# Antibody substitutions against a Segatella DUF3244 domain-containing protein

The target is a DUF3244 domain-containing protein from Segatella: MRMPSITRVSADYENGLITVDVKGYTGGVQVFVSDPQGNVVGYTISSVTNNGIVTLNLGSLSEGDYTLNIVLDSATYYGQFDA

The starting antibody Fv, numbered sequentially along its heavy (H:) and light (L:) chains, is: VH: EVQLVQSGPELKKPGASVKVSCKASGYNFTNSLLNWVRQAPGQGLEWMGWILVVVDVATYADDFKGRFVFSLDTSVSTAYLQISSLKAEDTAVYYCERGFTADNWGQGTLVTVSS VL: DIQVTQSPSSLSASVGDRVTITCITSTDVEDPVNWYQQKPGKVPKLLISGASNKKPGVPSRFSGSGSGTDFTLTISSLQPEDVATYYCLQLRYLPFTFGQGTKVEIK

Backbone model:
Amino acid sequence: MRMPSITRVSADYENGLITVDVKGYTGGVQVFVSDPQGNVVGYTISSVTNNGIVTLNLGSLSEGDYTLNIVLDSATYYGQFDA
Amino acid sequence: EVQLVQSGPELKKPGASVKVSCKASGYNFTNSLLNWVRQAPGQGLEWMGWILVVVDVATYADDFKGRFVFSLDTSVSTAYLQISSLKAEDTAVYYCERGFTADNWGQGTLVTVSS
Amino acid sequence: DIQVTQSPSSLSASVGDRVTITCITSTDVEDPVNWYQQKPGKVPKLLISGASNKKPGVPSRFSGSGSGTDFTLTISSLQPEDVATYYCLQLRYLPFTFGQGTKVEIK
């Protein structure tokens, strides 16, 4: 018997748009981005069933290193990107 | 200069309530996240939860679901921790802290609960 | 809840000694582990974020490493001002959990 796949989260940033791909998960998804000073510069909340895509449009960002935060019911995922 | 200034020490009896304030300055409070961290005397640090200020959404650690309530007054850039039905084991220093990477801590608020 | 066990619970070392503190998490957390220093009577201070990213102003003798379940804070040459309790914090699974702390003293 094969165990079910665990939750997988991946994300991409391109031209001011964050795309988050969530697999193997049903529930709420919060996505927010922090600038280098810790300020939240974009936020969205959504839900997915089994698999889903969540997008966050940040528009133009000042140059710098940003932190992407993805919050599921029981886990968080962090990533960094340059703008 | 980022500052988190907390309200002063509290001495309470069991069964009472307390409301700790955390006033922020030097940054955009409404586009922020605040953690609450507890430290009982002589003990370690304990994450209580966070509040995402931009949407007024709190997340609590399991041990803090119930009697502990995070709230905000954005008109005065202030976050609050309210503890109801106080117990002796709630005696601790309570810290507010701005995001895990920003490293801005309030000075802490000692809440003492004794009969 | 994810258990985070620090080793040792306390240690005493001489100035100049290499000090190693470890955190073991009960499940794989990848790399979002922070290290904090709390000097007696002071608020905690973030030293290391994301297992290995040293914060600005943190002396070069501090370093962090690890991933998965095993994480290490190293002080390459212990100084008198490093007397503190050190905590790790895992930031992968809710609720976030601190280790119980490691008290570092000078002999």

Every structure and binding outcome below comes from prediction, and none has been measured.

Step 1. H:L52Q, in CDR-H2, is predicted to impair binding. The leucine packs against F32 and Y43, two aromatic residues on the target's strands, whereas the glutamine variant cannot be placed on the target with confidence. A polar amide is probably a poor replacement for a hydrocarbon side chain against these rings. The starting design remains the parent, the best design so far and the one on which the next step builds.

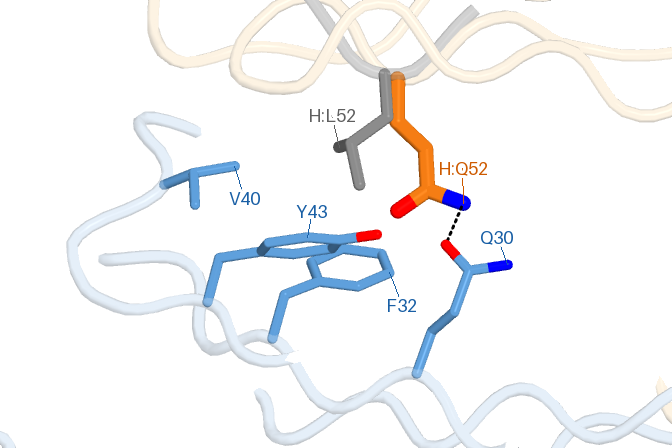
H:L52Q near target Q30, F32, V40 and Y43, with the old side chain in gray, the new one in orange and target residues in blue. The close-ups each come from a single predicted structure, whose polar contacts are dashed; the discussion ignores those that don't recur across predictions.

Step 2. H:W50F and L:R92I together give a far poorer predicted binder. In the parent, H:W50 of CDR-H2 rests on target V71. L:R92 of CDR-L3 packs against target Y77 and hydrogen-bonds to T76 through both its backbone and its side chain. The variant has no reliable pose, so its contacts cannot be read. Phenylalanine offers less surface than tryptophan, and isoleucine has no side-chain hydrogen-bond donor. Either could matter, and the pair is discarded.

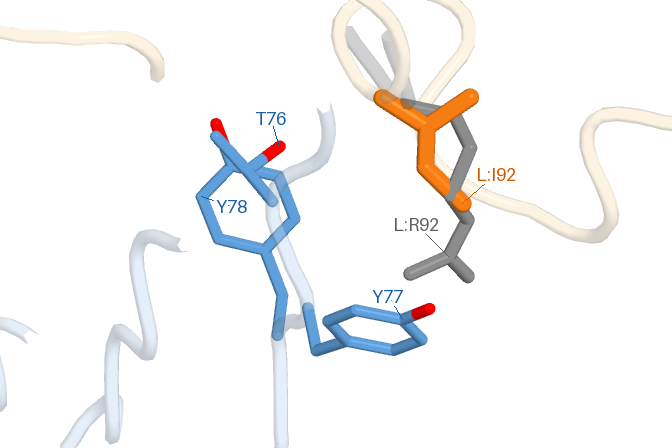
L:R92I beside target T76, Y77 and Y78, with the variant laid onto the parent's pose.

Step 3. With H:N31K in CDR-H1, the design outperforms the parent in silico. The backbone hydrogen bond between this position and the backbone of target V40 survives, and the lysine adds packing against N39 in the same target loop. Its longer, flexible side chain seems to reach surface that asparagine leaves uncovered. Elsewhere L:R92 loses its packing on target Y77, but the balance is favorable and this variant becomes the parent.

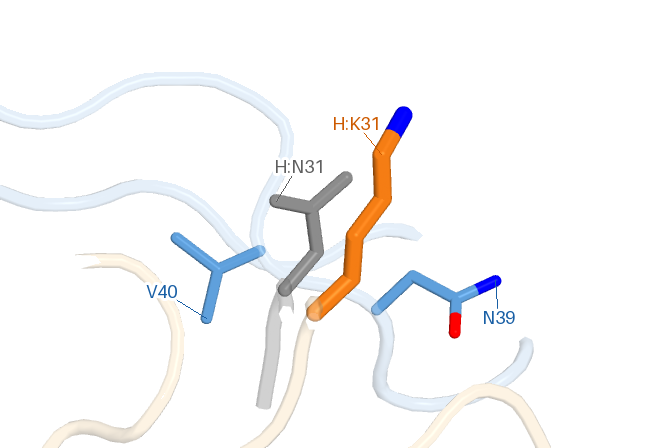
H:N31K beside target N39 and V40.

Step 4. L:F96L, in CDR-L3, underperforms in silico. The phenylalanine lies against target T76, while the leucine finds no consistent contact. H:W50 also loses a contact that it makes with target F32 in the parent. Both side chains are hydrophobic, so the difference probably lies in the reach and flat face of the ring, which may also support neighboring antibody residues. L:F96 stays.

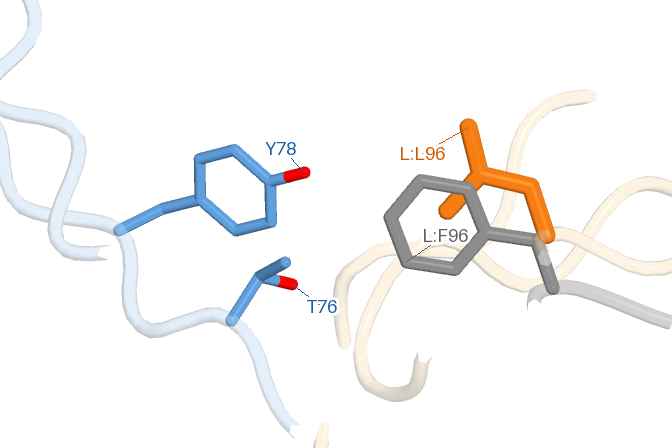
L:F96L near target T76 and Y78.

Step 5. L:Y93S is predicted to impair binding severely. This CDR-L3 tyrosine packs against A75 in a target loop, and with serine the complex has no dependable pose. Serine keeps a hydroxyl but gives up the whole ring, which suggests that the ring matters for covering A75 or for holding CDR-L3 in shape. The parent is unchanged.

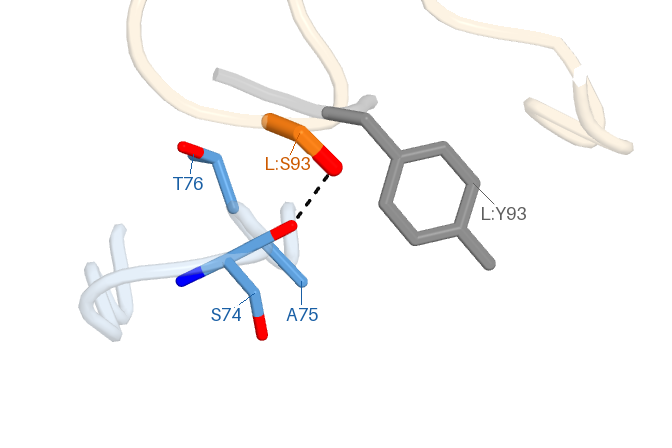
L:Y93S near target S74, A75 and T76.

Step 6. H:V55L, in CDR-H2, yields a poorer predicted binder. The valine packs on target Y43, and the leucine keeps that contact while also reaching I45. The contacts therefore do not explain the outcome, and touching more of the target is no guarantee of a better design. Valine is retained.

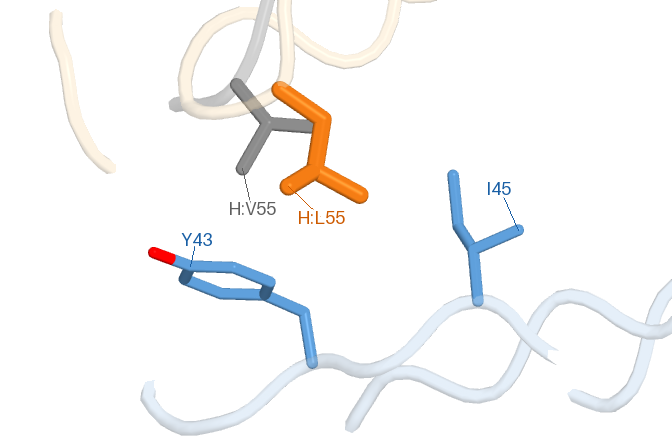
H:V55L beside target Y43 and I45.

Step 7. L:L91R, in CDR-L3, is predicted to improve binding. In the parent, the leucine's backbone hydrogen-bonds to target Y78. The arginine keeps that bond, adds one from its backbone to target T76, and uses its side chain both to hydrogen-bond to Y78 and to pack against it. Arginine plausibly suits a tyrosine partner because its long stem and flat guanidinium group can lie along a ring while also donating hydrogen bonds. The new parent carries H:N31K and L:L91R.

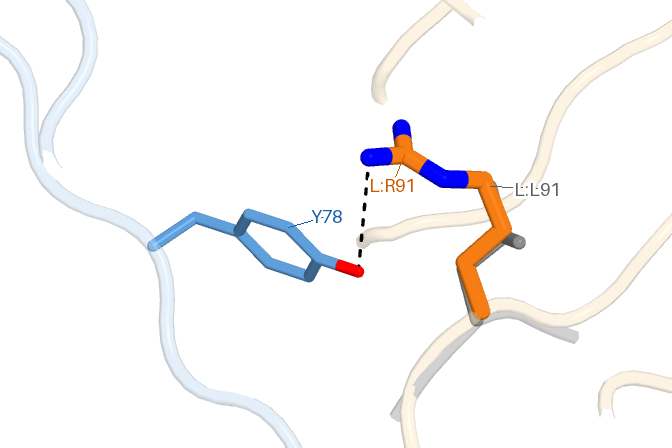
L:L91R beside target Y78.

Step 8. L:R92L underperforms by a wide margin in silico. The leucine preserves the hydrogen bonds from this position's backbone to target T76. It loses what the arginine side chain supplies in the current parent: a hydrogen bond to the T76 backbone and packing against Y77. Backbone pairing alone thus appears insufficient here. The result also makes L:R92I a plausible contributor to the loss in step 2, though it does not clear H:W50F. The arginine is kept.

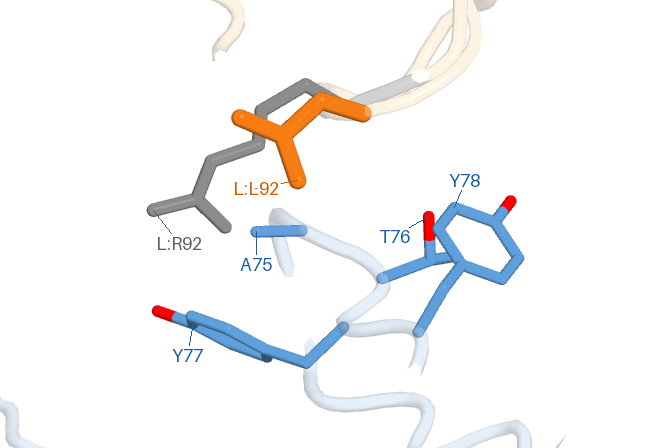
L:R92L near target A75, T76, Y77 and Y78.

Step 9. L:L94T, in CDR-L3, makes a much poorer predicted binder. The leucine packs against target S74 and T76, and its backbone pairs with the backbone of S74. Threonine loses all of this and instead forms a side-chain hydrogen bond to the S74 backbone. Although serine and threonine make this patch of the target look polar, it seems better served by a sizable nonpolar side chain than by a short hydroxyl-bearing one. The substitution is dropped.

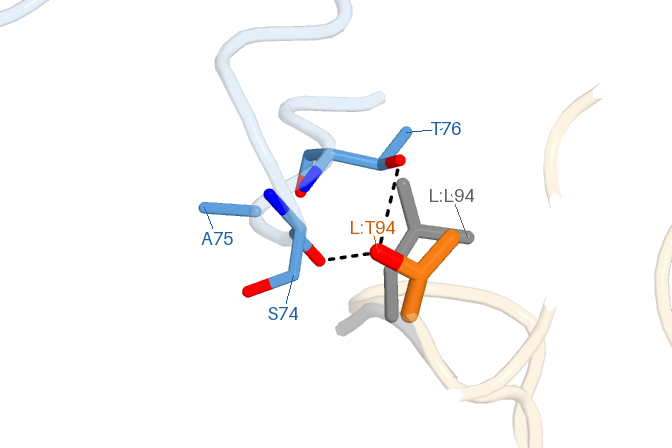
L:L94T near target S74, A75 and T76, with the parent laid onto the variant's pose.

Step 10. Combining H:V55I with L:R91L is predicted to impair binding greatly. The isoleucine packs on target Y43 just as valine does. The leucine, which reverses step 7, gives up the hydrogen bonds to target T76 and Y78 and the packing on Y78, and only grazes T76. H:K31 also loses its packing against target N39. The visible losses point mainly toward L:R91L, in line with step 7, but H:V55I is not tested alone and may share the cost. Neither is carried forward.

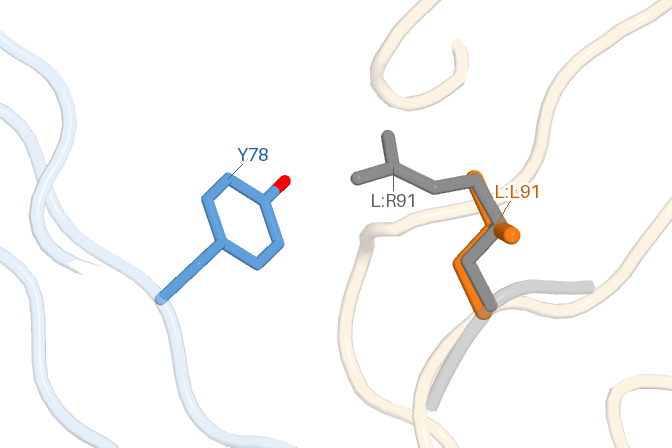
L:R91L beside target Y78.

Step 11. H:V54F and L:L94F together produce a better predicted binder. In CDR-H2, H:V54 only brushes target V40 in the parent, whereas phenylalanine packs against F32, V40 and Y43. In CDR-L3, L:F94 keeps the leucine's packing on target S74 and T76 and its backbone bond with S74, and extends to V71. Both rings appear to cover nonpolar surface that the smaller side chains leave open, though the gain cannot be assigned to either alone.

The surroundings adjust as well. H:K31 shifts its packing from target N39 to V40, H:L52 loses contact with Y43, and L:R92 gives up one of its backbone hydrogen bonds to T76. Both substitutions join the parent.

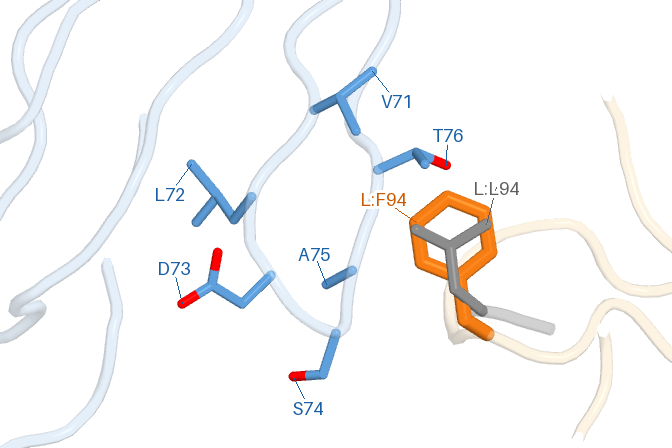
L:L94F near target V71, L72, D73, S74, A75 and T76.

Step 12. The variant with H:S32G and L:F94V underperforms heavily in silico. H:S32, in CDR-H1, has only a marginal contact with target V40, and glycine has no stable one. L:V94 keeps the backbone bond and packing with target S74 but no longer reaches V71 or T76. Several contacts return elsewhere without rescuing the design: H:K31 packs on target N39, and the backbones of L:R91 and L:R92 bond to Y78 and T76, respectively. Like threonine in step 9, valine is short and branched near the backbone, so L:94 may need reach as well as hydrophobicity. Glycine could also loosen CDR-H1, and the two effects cannot be separated. The parent stands.

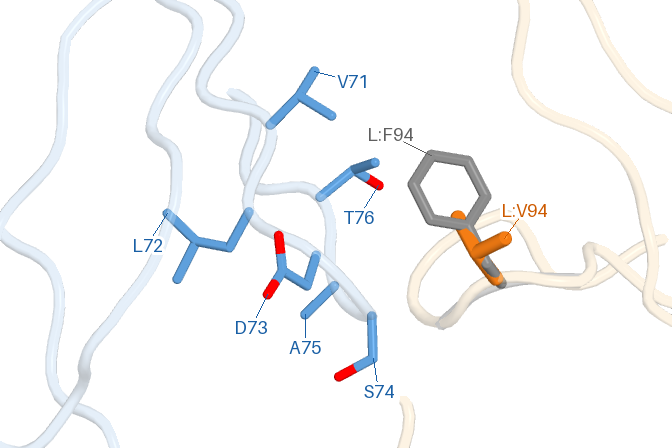
L:F94V near target V71, L72, D73, S74, A75 and T76.

Step 13. H:V57E, in CDR-H2, leaves predicted binding about the same. The valine makes no lasting contact with the target, while the glutamate hydrogen-bonds to target Q30. A bond at the edge of an interface competes with water, which may be why it brings no clear benefit. The parent keeps its valine.

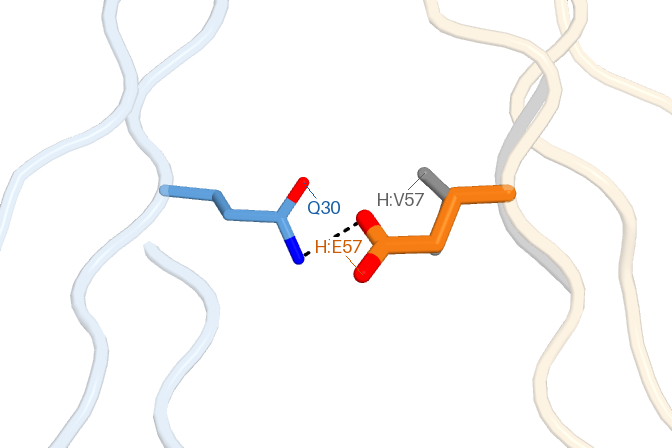
H:V57E beside target Q30.

Step 14. H:F54H paired with L:R92W is a far poorer predicted binder. The parent's H:F54 packs on target F32, V40 and Y43, and its L:R92 bonds to the T76 backbone and packs on Y77. No confident placement emerges for the variant. Histidine is smaller and more polar than phenylalanine, and tryptophan is a bulky, rigid stand-in for arginine. The outcome fits the other replacements of L:R92, but it does not reveal what histidine alone would do. Both substitutions are set aside.

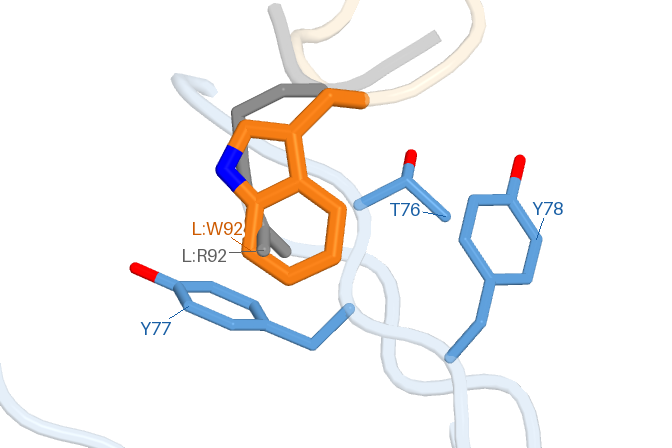
L:R92W near target T76, Y77 and Y78.

Step 15. H:L33Y, in CDR-H1, performs on a par with the parent in silico. Leucine and tyrosine both pack against target F32, and the larger side chain finds no additional partner. The position appears to accept either way of covering that ring, and leucine stays.

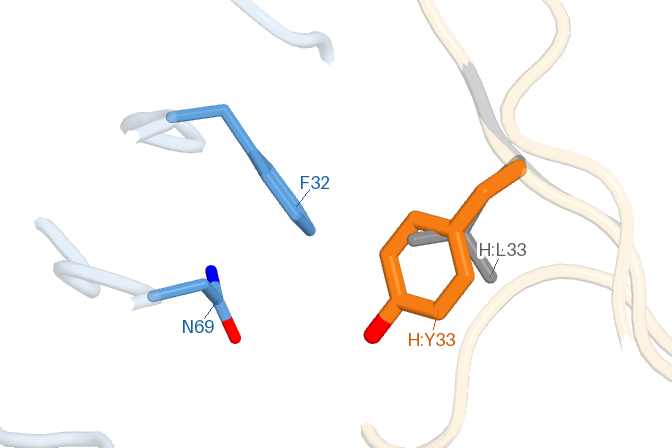
H:L33Y near target F32 and N69.

The best design overall is the parent established in step 11, carrying H:N31K, H:V54F, L:L91R and L:L94F. It has a confidently modelled interface and is a far better predicted binder than the starting antibody.

Its sequence is: VH: EVQLVQSGPELKKPGASVKVSCKASGYNFTKSLLNWVRQAPGQGLEWMGWILVFVDVATYADDFKGRFVFSLDTSVSTAYLQISSLKAEDTAVYYCERGFTADNWGQGTLVTVSS VL: DIQVTQSPSSLSASVGDRVTITCITSTDVEDPVNWYQQKPGKVPKLLISGASNKKPGVPSRFSGSGSGTDFTLTISSLQPEDVATYYCLQRRYFPFTFGQGTKVEIK

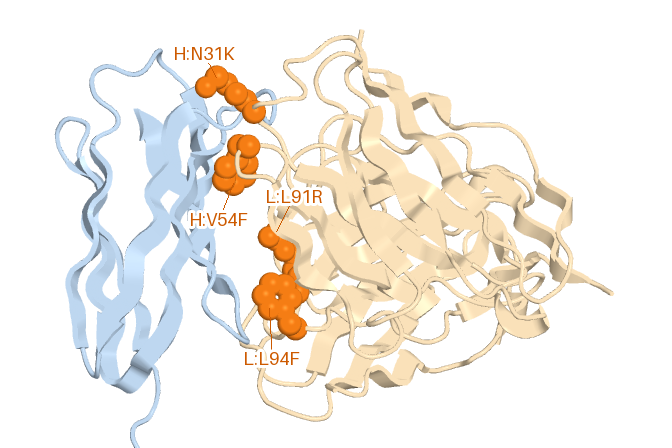
The final complex, with the target in pale blue, the antibody in pale orange and the side chains that differ from the start as orange spheres.

The predictions favor a binder that holds two parts of this target. The first runs from V71 to Y78 and is met mainly by CDR-L3, whose backbone hydrogen-bonds to S74 and T76. Arginine is preferred at L:91, against Y78, and at L:92, where it packs on Y77 and bonds to the T76 backbone. Aromatic rings are favored at L:Y93, against A75, and L:F96, against T76. L:94 does best with a large hydrophobic side chain, and phenylalanine there spans V71, S74 and T76. H:W50 on V71 and L:P32 on Y78 complete this region.

The second is the nonpolar patch of F32, V40, Y43 and I45, where the predictions favor hydrophobic side chains: H:L52, H:F54, H:V55, and leucine or tyrosine at H:33. Beside it, lysine is preferred to asparagine at H:31, whose backbone pairs with V40. H:R98 hydrogen-bonds to Q37 and N39, and H:T101 packs on nearby T67, though neither is varied here.

The predictions disfavor hydrophobic replacements for the two CDR-L3 arginines, smaller side chains at L:93, L:94 and L:96, glutamine at H:52 and leucine at H:55. An added contact at the margin, such as the hydrogen bond to Q30, does not necessarily improve predicted binding.